Binding the N-terminal region of a GntR family regulator with an antibody Fv

A tyrosine near the target's N terminus is the landmark of this site, lying against two of the antibody's heavy-chain loops. The target is a GntR family transcriptional regulator from Microbacteriaceae, and the binder is an Fv with heavy (HC) and light (LC) variable domains. All structures and outcomes here are computed predictions, plausible but untested by experiment.

Target sequence: MLIRLDYASSIGLAEQIAGAVRQSIRDGVLSAGEGLPAARALASVLGVNVHTVFRAYSLLRVAGVVEVRQGRGARVLPPPEELPKDVVDAIEALVRGAASRGVVRQQLIRYLEEMS

Starting Fv: VH: EVQLVESGGGLVQPGGSLRLSCAASGFTFSIGAMHWVRQAPGKGLEWVASINLGDGSTSYADSVKGRFTISADTSKNTAYLQMNSLRAEDTAVYYCARLSFSDYDGRGTVSAGGFGYWGQGTLVTVSS VL: DIQMTQSPSSLSASVGDRVTITCRASQSISYWLAWYQQKPGKAPKLLIYSATSLESGVPSRFSGSRSGTDFTLTISSLQPEDFATYYCQQLFGTPFTFGQGTKVEIK

Backbone model:
Amino acid sequence: MLIRLDYASSIGLAEQIAGAVRQSIRDGVLSAGEGLPAARALASVLGVNVHTVFRAYSLLRVAGVVEVRQGRGARVLPPPEELPKDVVDAIEALVRGAASRGVVRQQLIRYLEEMS
Amino acid sequence: EVQLVESGGGLVQPGGSLRLSCAASGFTFSIGAMHWVRQAPGKGLEWVASINLGDGSTSYADSVKGRFTISADTSKNTAYLQMNSLRAEDTAVYYCARLSFSDYDGRGTVSAGGFGYWGQGTLVTVSS
Amino acid sequence: DIQMTQSPSSLSASVGDRVTITCRASQSISYWLAWYQQKPGKAPKLLIYSATSLESGVPSRFSGSRSGTDFTLTISSLQPEDFATYYCQQLFGTPFTFGQGTKVEIK
């Protein structure tokens, strides 16, 4: 698992850490059932405030990507149930179209949350 | 050019004290963590201590806990290892190290996964 | 503590040989493993980070792989400058433990 932090980015460090975990899962580097380090160990390696790592793990937990284990960090959950192929295809087209227009994923997520 | 330079090693009697320095240059020192790693003569590498420059927290190997203190002065781009109550088994070359760092466009990027920068080491000999 | 068991302790090889060094973690550490090369009187040099990624400036004859808790450093064709001691290190949890080292010697 590779975590690259950009301290000059407008994207907060917690979001960057969470994004790196999601990318590692998408790439098949990090599999369901595998653990992430305890937050203090990861903070010690990265040299970030431990509360930044707590927020990153909380973002992943709320999104259903990991479960947080008592005193032991986080564990990757199985992927969600598959969506119908035509729905997946539509989502991929939306993401590509948004990227080409500079629309960030957080904006898309907010719009989806506001729909009926 | 990234450089880490250790100093402060020498000969000391058991029970004595030394303070090691790790002077850093060529990168944004206030980002990331600094680590101390030691190697006894003819032996392998042993992690000793880390300081998190992001929040000032520290961690130590059990073999040195309570005797060694890691610190940093970001205004001087320097990390320190204060070693007290020294024992013969503390005899080693002491290295400072940090994660690989990229400052390609001045943004201060840190890559997790390995210590890419090491100093040349400073020898500490604890002998009566 | 996470123990790193490295094997072999030493090996003898000729220039051009394929060399394989193994490191086993006492628990899952995912990909949080680094490989280092150390020559006598010198500091360690990072070869492989995150178990499989080649550090910048390191020759492509070096590679790393993972199978569960077993990690392998491979040198595809040993060169004269590769005679050194090799260490693995886990970065998953404190203490950030190293393997005992593997000395690669000329045959």
């Amino acid at each position: 698992m590779l975590i690259r932090l950009d301290y000059a980015s407008s994207i907060g460090l917690a979001e960057q850490i969470a994004g790196a975990v999601r990318q590692s899962i998408r790439d098949g580097v990090l599999s369901a059932g595998e653990g992430l380090p305890a937050a203090r160990a990861l903070a010690s390696v990265l040299g970030v405030n431990v509360h930044t790592v707590f927020r990153a793990y909380s973002l992943l937990r709320v999104a259903g990507v990991v479960e947080v284990r008592q005193g032991r960090g986080a564990r990757v959950l199985p992927p969600p149930e598959e969506l119908p192929k035509d729905v997946v295809d539509a989502i991929e087209a939306l993401v590509r179209g948004a990227a080409s227009r500079g629309v960030v994923r957080q904006q898309l997520i907010r719009y989806l949350e506001e729909m009926s | 050019e990234v450089q880490l330079v250790e100093s402060g090693g020498g000969l000391v009697q058991p029970g004595g004290s030394l303070r090691l320095s790790c002077a850093a240059s060529g990168f944004t020192f206030s980002i990331g963590a600094m680590h101390w790693v030691r190697q006894a003569p003819g032996k392998g590498l042993e992690w000793v201590a880390s300081i998190n420059l992001g929040d000032g927290s520290t961690s130590y190997a059990d073999s040195v806990k309570g005797r060694f203190t890691i610190s940093a002065d970001t205004s001087k781009n320097t990390a320190y290892l204060q070693m007290n109550s020294l024992r013969a088994e503390d005899t080693a070359v002491y290295y400072c190290a940090r994660l690989s760092f990229s400052d390609y466009d001045g943004r201060g990027t840190v890559s997790a996964g390995g210590f890419g920068y090491w100093g040349q080491g400073t020898l500490v000999t604890v002998s009566s | 503590d996470i123990q790193m068991t490295q094997s072999p302790s030493s090996l003898s090889a000729s220039v051009g040989d394929r060399v394989t060094i193994t490191c086993r973690a006492s628990q899952s550490i995912s990909y949080w493993l680094a490989w280092y090369q150390q020559k006598p009187g010198k500091a360690p040099k990072l070869l492989i980070y995150s178990a499989t990624s080649l550090e910048s400036g390191v020759p492509s004859r070096f590679s790393g792989s993972r199978s569960g808790t077993d990690f392998t450093l491979t040198i595809s064709s040993l060169q004269p400058e590769d005679f050194a001691t090799y260490y693995c290190q886990q970065l998953f949890g404190t203490p950030f433990t190293f393997g005992q080292g593997t000395k690669v010697e000329i045959k």

Numbering runs sequentially along each chain and follows no antibody scheme; binder residues are marked HC or LC. At the start, HC Ile31 and HC Val110 rest against target Tyr7, while CDR-H3 makes main-chain hydrogen bonds with target Ile3 and Leu5. The LC covers the target loop around Pro37, and CDR-H2 meets the end of the following helix, near target Gly47. This design is the current lead as the trials begin.

Trial 1. LC Ser50 to Phe is expected to make no difference to binding. This CDR-L2 serine hydrogen-bonds to the backbone of target Met1, whereas the ring lies against that residue. LC Ser30 also picks up hydrogen bonds to target Glu34 and Gly35. Gains and losses seem to cancel, and the serine stays.

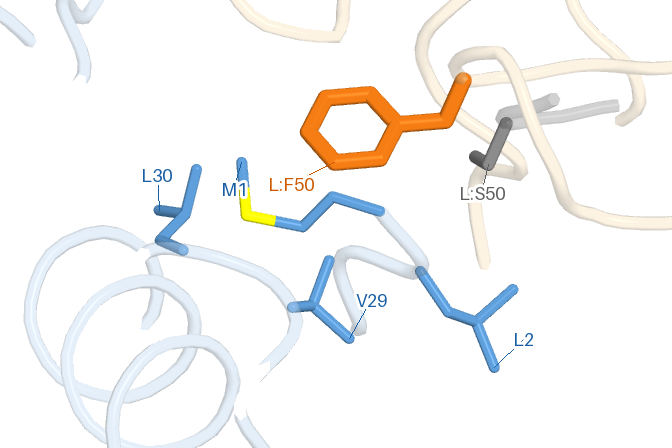
LC Ser50 to Phe, with the old side chain in gray, the new one in orange, and target Met1, Leu2, Val29 and Leu30 in blue. These views use one predicted model apiece and draw its polar contacts as dashes; the text follows the consensus of the predictions, so the two can differ.

Trial 2. Relative to the current lead, LC Gly93 to Tyr is predicted to weaken the interaction. The glycine, in CDR-L3, only grazes target Ala41, while the tyrosine reaches target Ala38. That added contact does not explain a loss; perhaps the loop needs glycine's small size or backbone freedom. Glycine is retained.

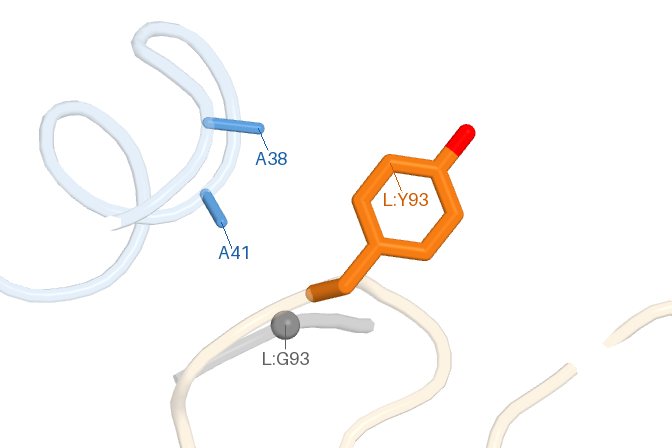
LC Gly93 to Tyr beside target Ala38 and Ala41.

Trial 3. The LC Tyr31 to Met variant is modelled as binding about as well as the current lead. The CDR-L1 tyrosine leans on target Val29, and methionine keeps that contact while extending to target Met1. The extra reach brings no evident benefit, so tyrosine stays.

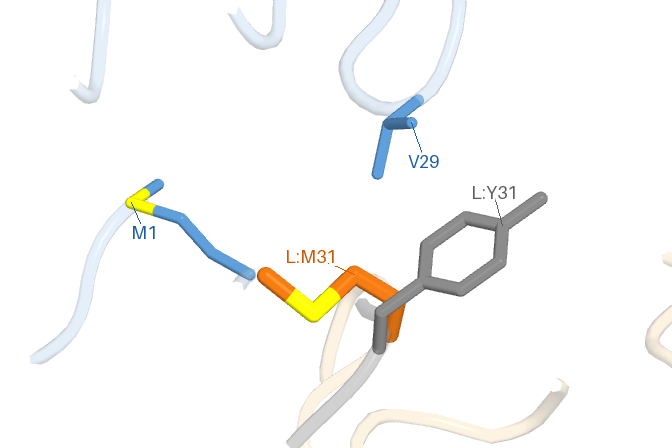
LC Tyr31 to Met beside target Met1 and Val29.

Trial 4. LC Ser30 to Pro is a predicted gain for binding. The serine merely skirts target Leu30, Glu34 and Gly35, whereas proline settles against the first two. Its ring offers nonpolar surface to the leucine and the glutamate's methylenes, and may also stiffen CDR-L1. The substitution is carried forward.

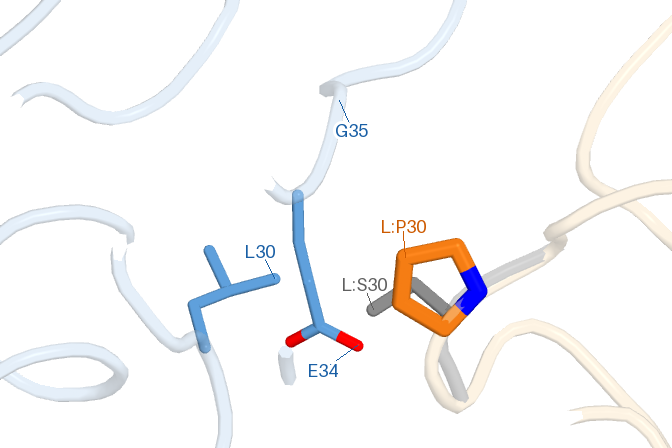
LC Ser30 to Pro with target Leu30, Glu34 and Gly35.

Trial 5. HC Ala112 to Ser is predicted to improve binding. This CDR-H3 position keeps its main-chain hydrogen bond with target Ile3, and the serine also packs against that residue and bonds to its backbone. The alanine's contact with target Leu46 goes, as does the packing of HC Arg107 on target Asp6. A small hydroxyl reinforcing the backbone pairing apparently outweighs both, and the serine joins the current lead.

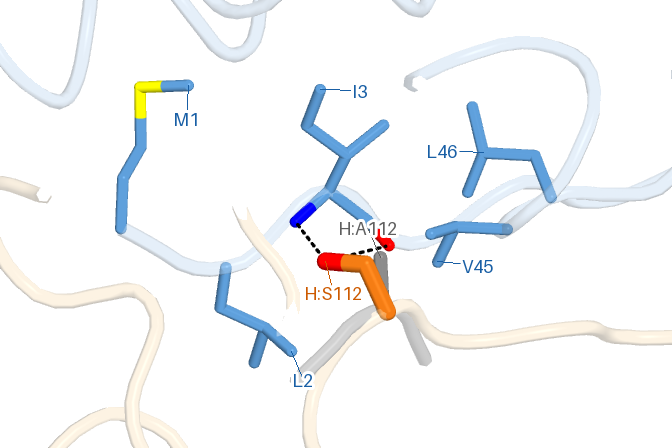
HC Ala112 to Ser with target Met1, Leu2, Ile3, Val45 and Leu46.

Trial 6. Tried on the current lead, LC Ser50 to Phe now makes the predicted interaction far weaker. The serine here only brushes target Met1 and Leu2; the ring again lies on Met1, and HC Ser59 loses its hydrogen bond to target Ser44. These contacts hardly explain so large a drop. With LC Pro30 and HC Ser112 in place, the interface may have less freedom to accommodate a ring than in trial 1. The substitution is dropped.

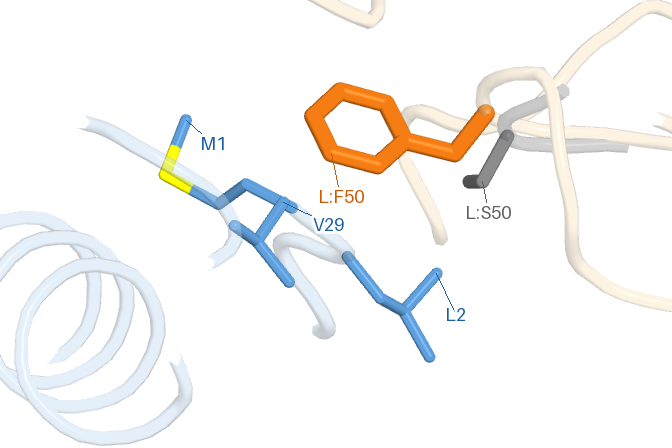
LC Ser50 to Phe near target Met1, Leu2 and Val29.

Trial 7. Set against the current lead, the LC Phe92 to Met variant is expected to be a far weaker binder. Both side chains reach from CDR-L3 across target Gly35, Leu36 and Pro37, though LC Phe96 loses contact with target Ser44. A flat, rigid ring likely fits over glycine and proline better than a flexible chain can. Phenylalanine stays.

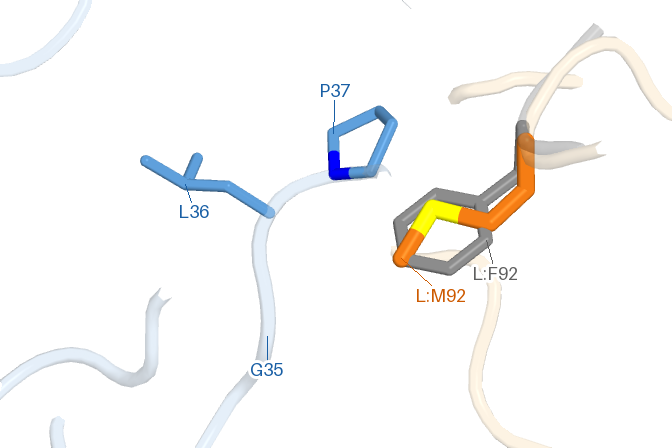
LC Phe92 to Met against target Gly35, Leu36 and Pro37.

Trial 8. LC Tyr31 to Ser is computed to be binding-neutral. The position's main-chain hydrogen bond with target Met1 survives, but its packing against target Val29 does not. LC Arg66 gains a bond to that valine's backbone, while HC Ser59 loses its bond to target Ser44. Together with trial 3, this suggests the side chain matters little. The current lead is unchanged.

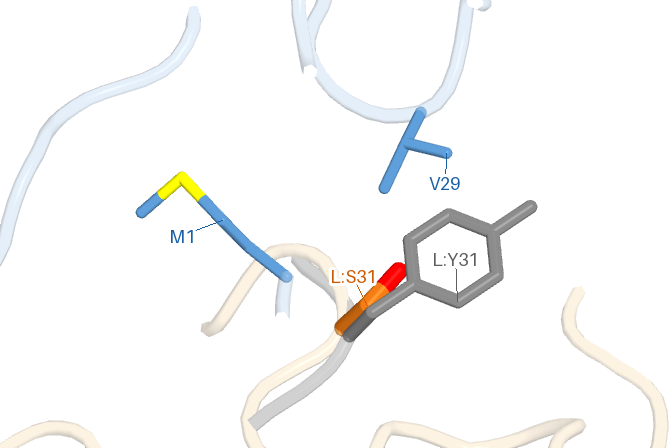
LC Tyr31 to Ser beside target Met1 and Val29.

Trial 9. LC Phe92 to Asp is predicted to impair binding severely. The variant cannot be placed reliably on the target, so there are no new contacts to read. Presumably a short carboxylate, costly to strip of water, cannot replace the ring over target Gly35, Leu36 and Pro37. Since methionine also fares badly, shape seems to matter as well as hydrophobicity. The ring is kept.

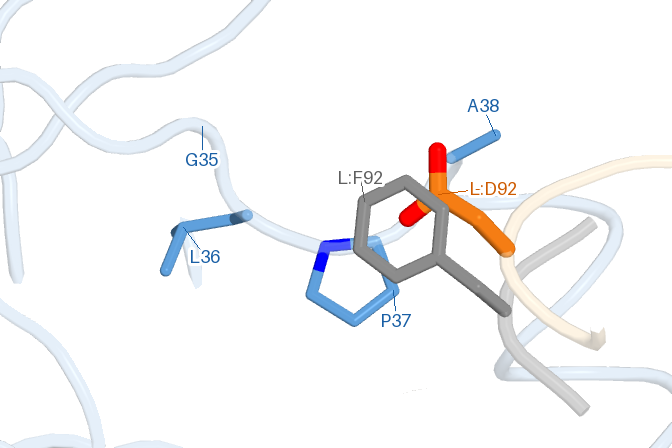
LC Phe92 to Asp with target Gly35, Leu36, Pro37 and Ala38.

Trial 10. Relative to the current lead, HC Asn52 to Val strengthens the modelled interaction. The CDR-H2 asparagine hydrogen-bonds to the backbones of target Ala43 and Val48 and touches Gly47; valine simply packs against Gly47 and Val48. HC Gly54 loses its main-chain bond with target Gly47, HC Asp55 shifts its hydrogen bond from the backbone of target Val50 to Asn49, and LC Thr94 meets target Ala41. A compact nonpolar group may suit this turn better than an amide whose bonds barely repay its desolvation. Valine is carried forward.

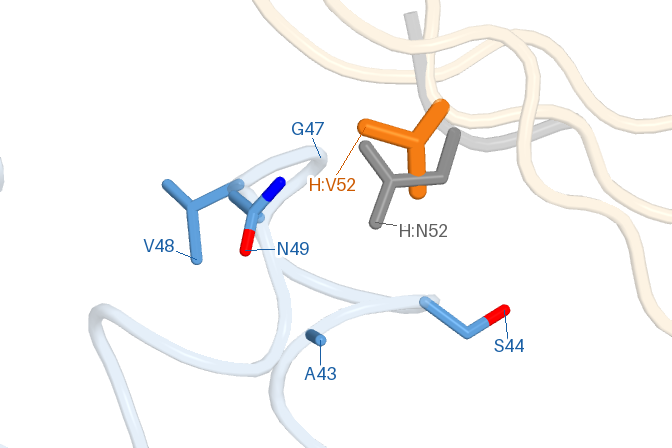
HC Asn52 to Val with target Ala43, Ser44, Gly47, Val48 and Asn49.

Trial 11. The LC Trp32 to Glu variant is predicted to bind more weakly than the current lead. The CDR-L1 indole spans target Met1, Ile3 and Pro37. Glutamate keeps only the packing on Pro37, although both it and HC Ser112 gain hydrogen bonds to the backbone of target Met1. These seem poor compensation for uncovering a hydrophobic patch, and tryptophan stays.

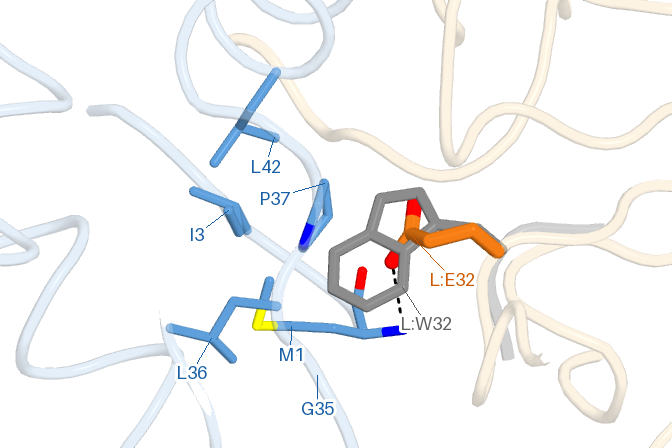
LC Trp32 to Glu among target Met1, Ile3, Pro37 and Leu42.

Trial 12. HC Gly108 to Ile is neutral for predicted binding. Either residue makes the same main-chain hydrogen bond from CDR-H3 to target Tyr7, which plausibly explains the indifference. Neighboring HC Thr109 gains contact with target Asp6 to no clear effect, and glycine remains.

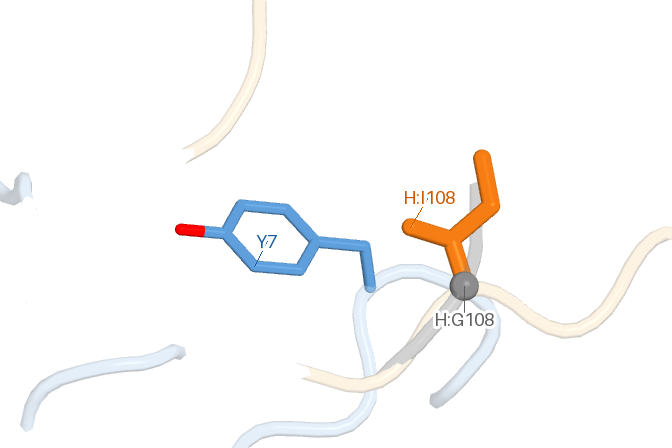
HC Gly108 to Ile beside target Tyr7.

Trial 13. HC Ser111 to Gln is expected to leave binding as it is. The CDR-H3 serine scarcely reaches target Leu2, Ile3 and Arg4, whereas glutamine lies along Arg4 and hydrogen-bonds to it. HC Leu99 also gains contact with target Leu46. The cost of ordering two long polar side chains may offset these additions, and the substitution is not adopted.

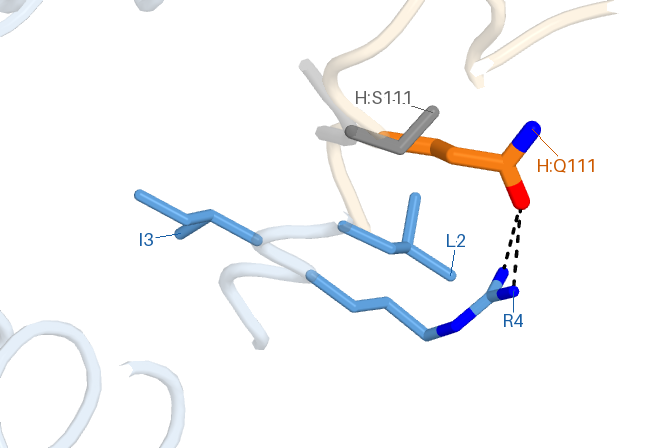
HC Ser111 to Gln alongside target Leu2, Ile3 and Arg4.

Trial 14. Compared with the current lead, LC Thr94 to Asp makes the computed interaction neither stronger nor weaker. The CDR-L3 threonine rests on target Ala41, and aspartate all but loses that contact, suggesting it contributes little. Threonine is retained.

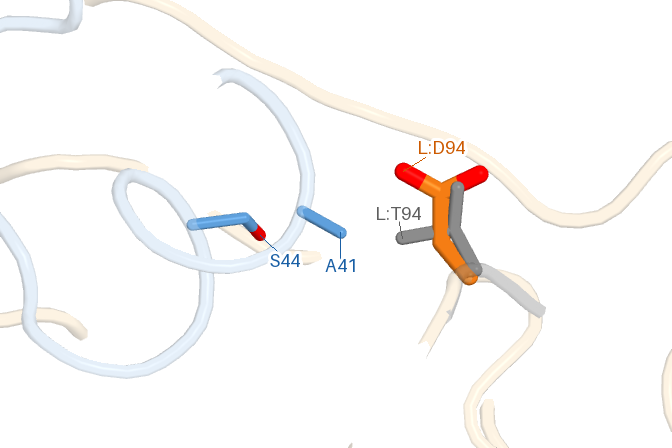
LC Thr94 to Asp near target Ala41 and Ser44.

Trial 15. The HC Val52 to Glu variant is expected to bind far more weakly than the current lead. Glutamate touches the same target residues, Gly47 and Val48, so the contacts alone give no explanation. The likely problem is a partly buried negative charge near the carbonyls at a helix's C-terminal end, a penalty neither asparagine nor valine would pay. Valine stays.

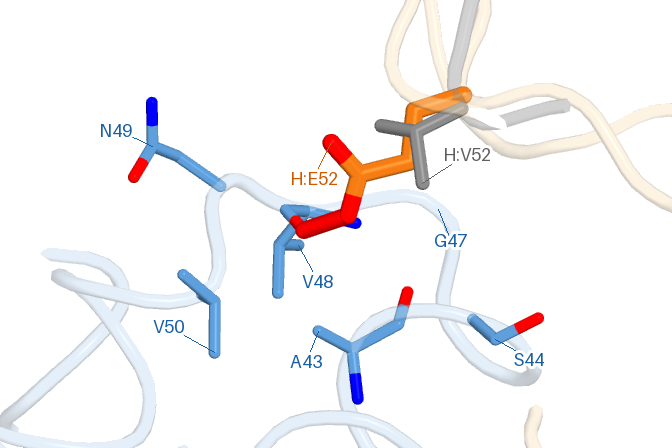
HC Val52 to Glu with target Ala43, Gly47, Val48 and Asn49.

Trial 16. LC Gly93 to Met is a predicted loss for binding. Like glycine, methionine makes only glancing contact with target Ala41, adding bulk without useful packing. As tyrosine also does worse, the inference is that CDR-L3 needs space or flexibility here. Glycine is kept.

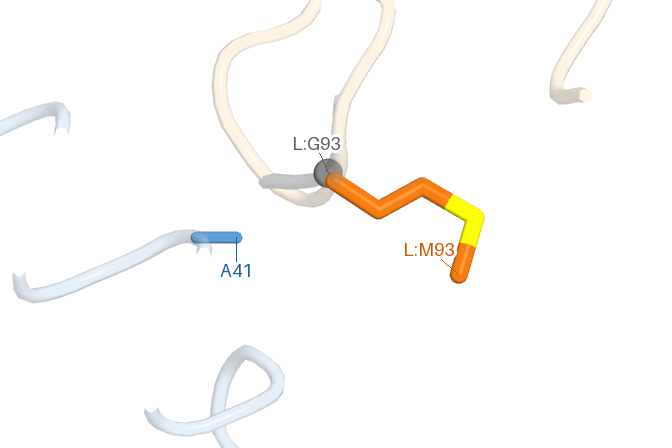
LC Gly93 to Met beside target Ala41.

The best design overall combines LC Ser30 to Pro, HC Ala112 to Ser and HC Asn52 to Val. It is predicted to bind far better than the starting Fv, and its interface is modelled with confidence.

Final Fv: VH: EVQLVESGGGLVQPGGSLRLSCAASGFTFSIGAMHWVRQAPGKGLEWVASIVLGDGSTSYADSVKGRFTISADTSKNTAYLQMNSLRAEDTAVYYCARLSFSDYDGRGTVSSGGFGYWGQGTLVTVSS VL: DIQMTQSPSSLSASVGDRVTITCRASQSIPYWLAWYQQKPGKAPKLLIYSATSLESGVPSRFSGSRSGTDFTLTISSLQPEDFATYYCQQLFGTPFTFGQGTKVEIK

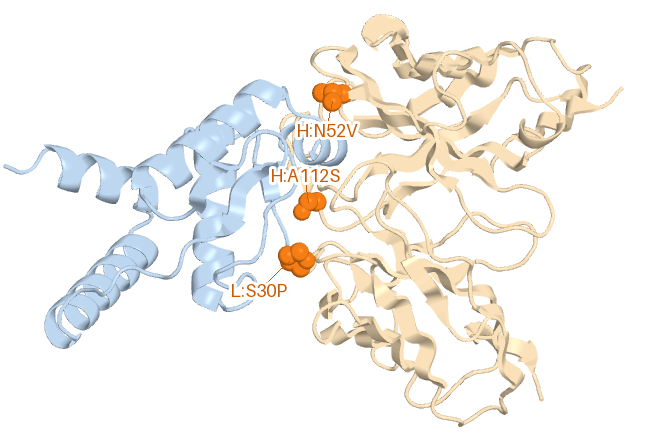
The whole final complex, with the target in pale blue, the binder in pale orange, and the side chains that differ from the start as orange spheres.

For this target, the predictions favor backbone pairing along the N-terminal segment and aromatic cover around target Pro37. HC Arg107, Gly108, Val110 and Ser112 pair with target Ala8, Tyr7, Leu5 and Ile3, respectively, helped by a small hydroxyl at HC position 112. LC Trp32 and LC Phe92 supply the rings. Compact nonpolar residues are favored on the flanks: LC Pro30 against target Leu30 and Glu34, and HC Val52 against target Gly47 and Val48.

The predictions argue against acidic residues at LC positions 32 and 92 or HC position 52, a flexible substitute for LC Phe92, bulk at LC Gly93 and, once LC Pro30 and HC Ser112 are in place, a ring at LC Ser50. The substitutions tried at LC Tyr31, LC Thr94, HC Gly108 and HC Ser111 are tolerated, but offer no expected gain in binding even where they add contacts.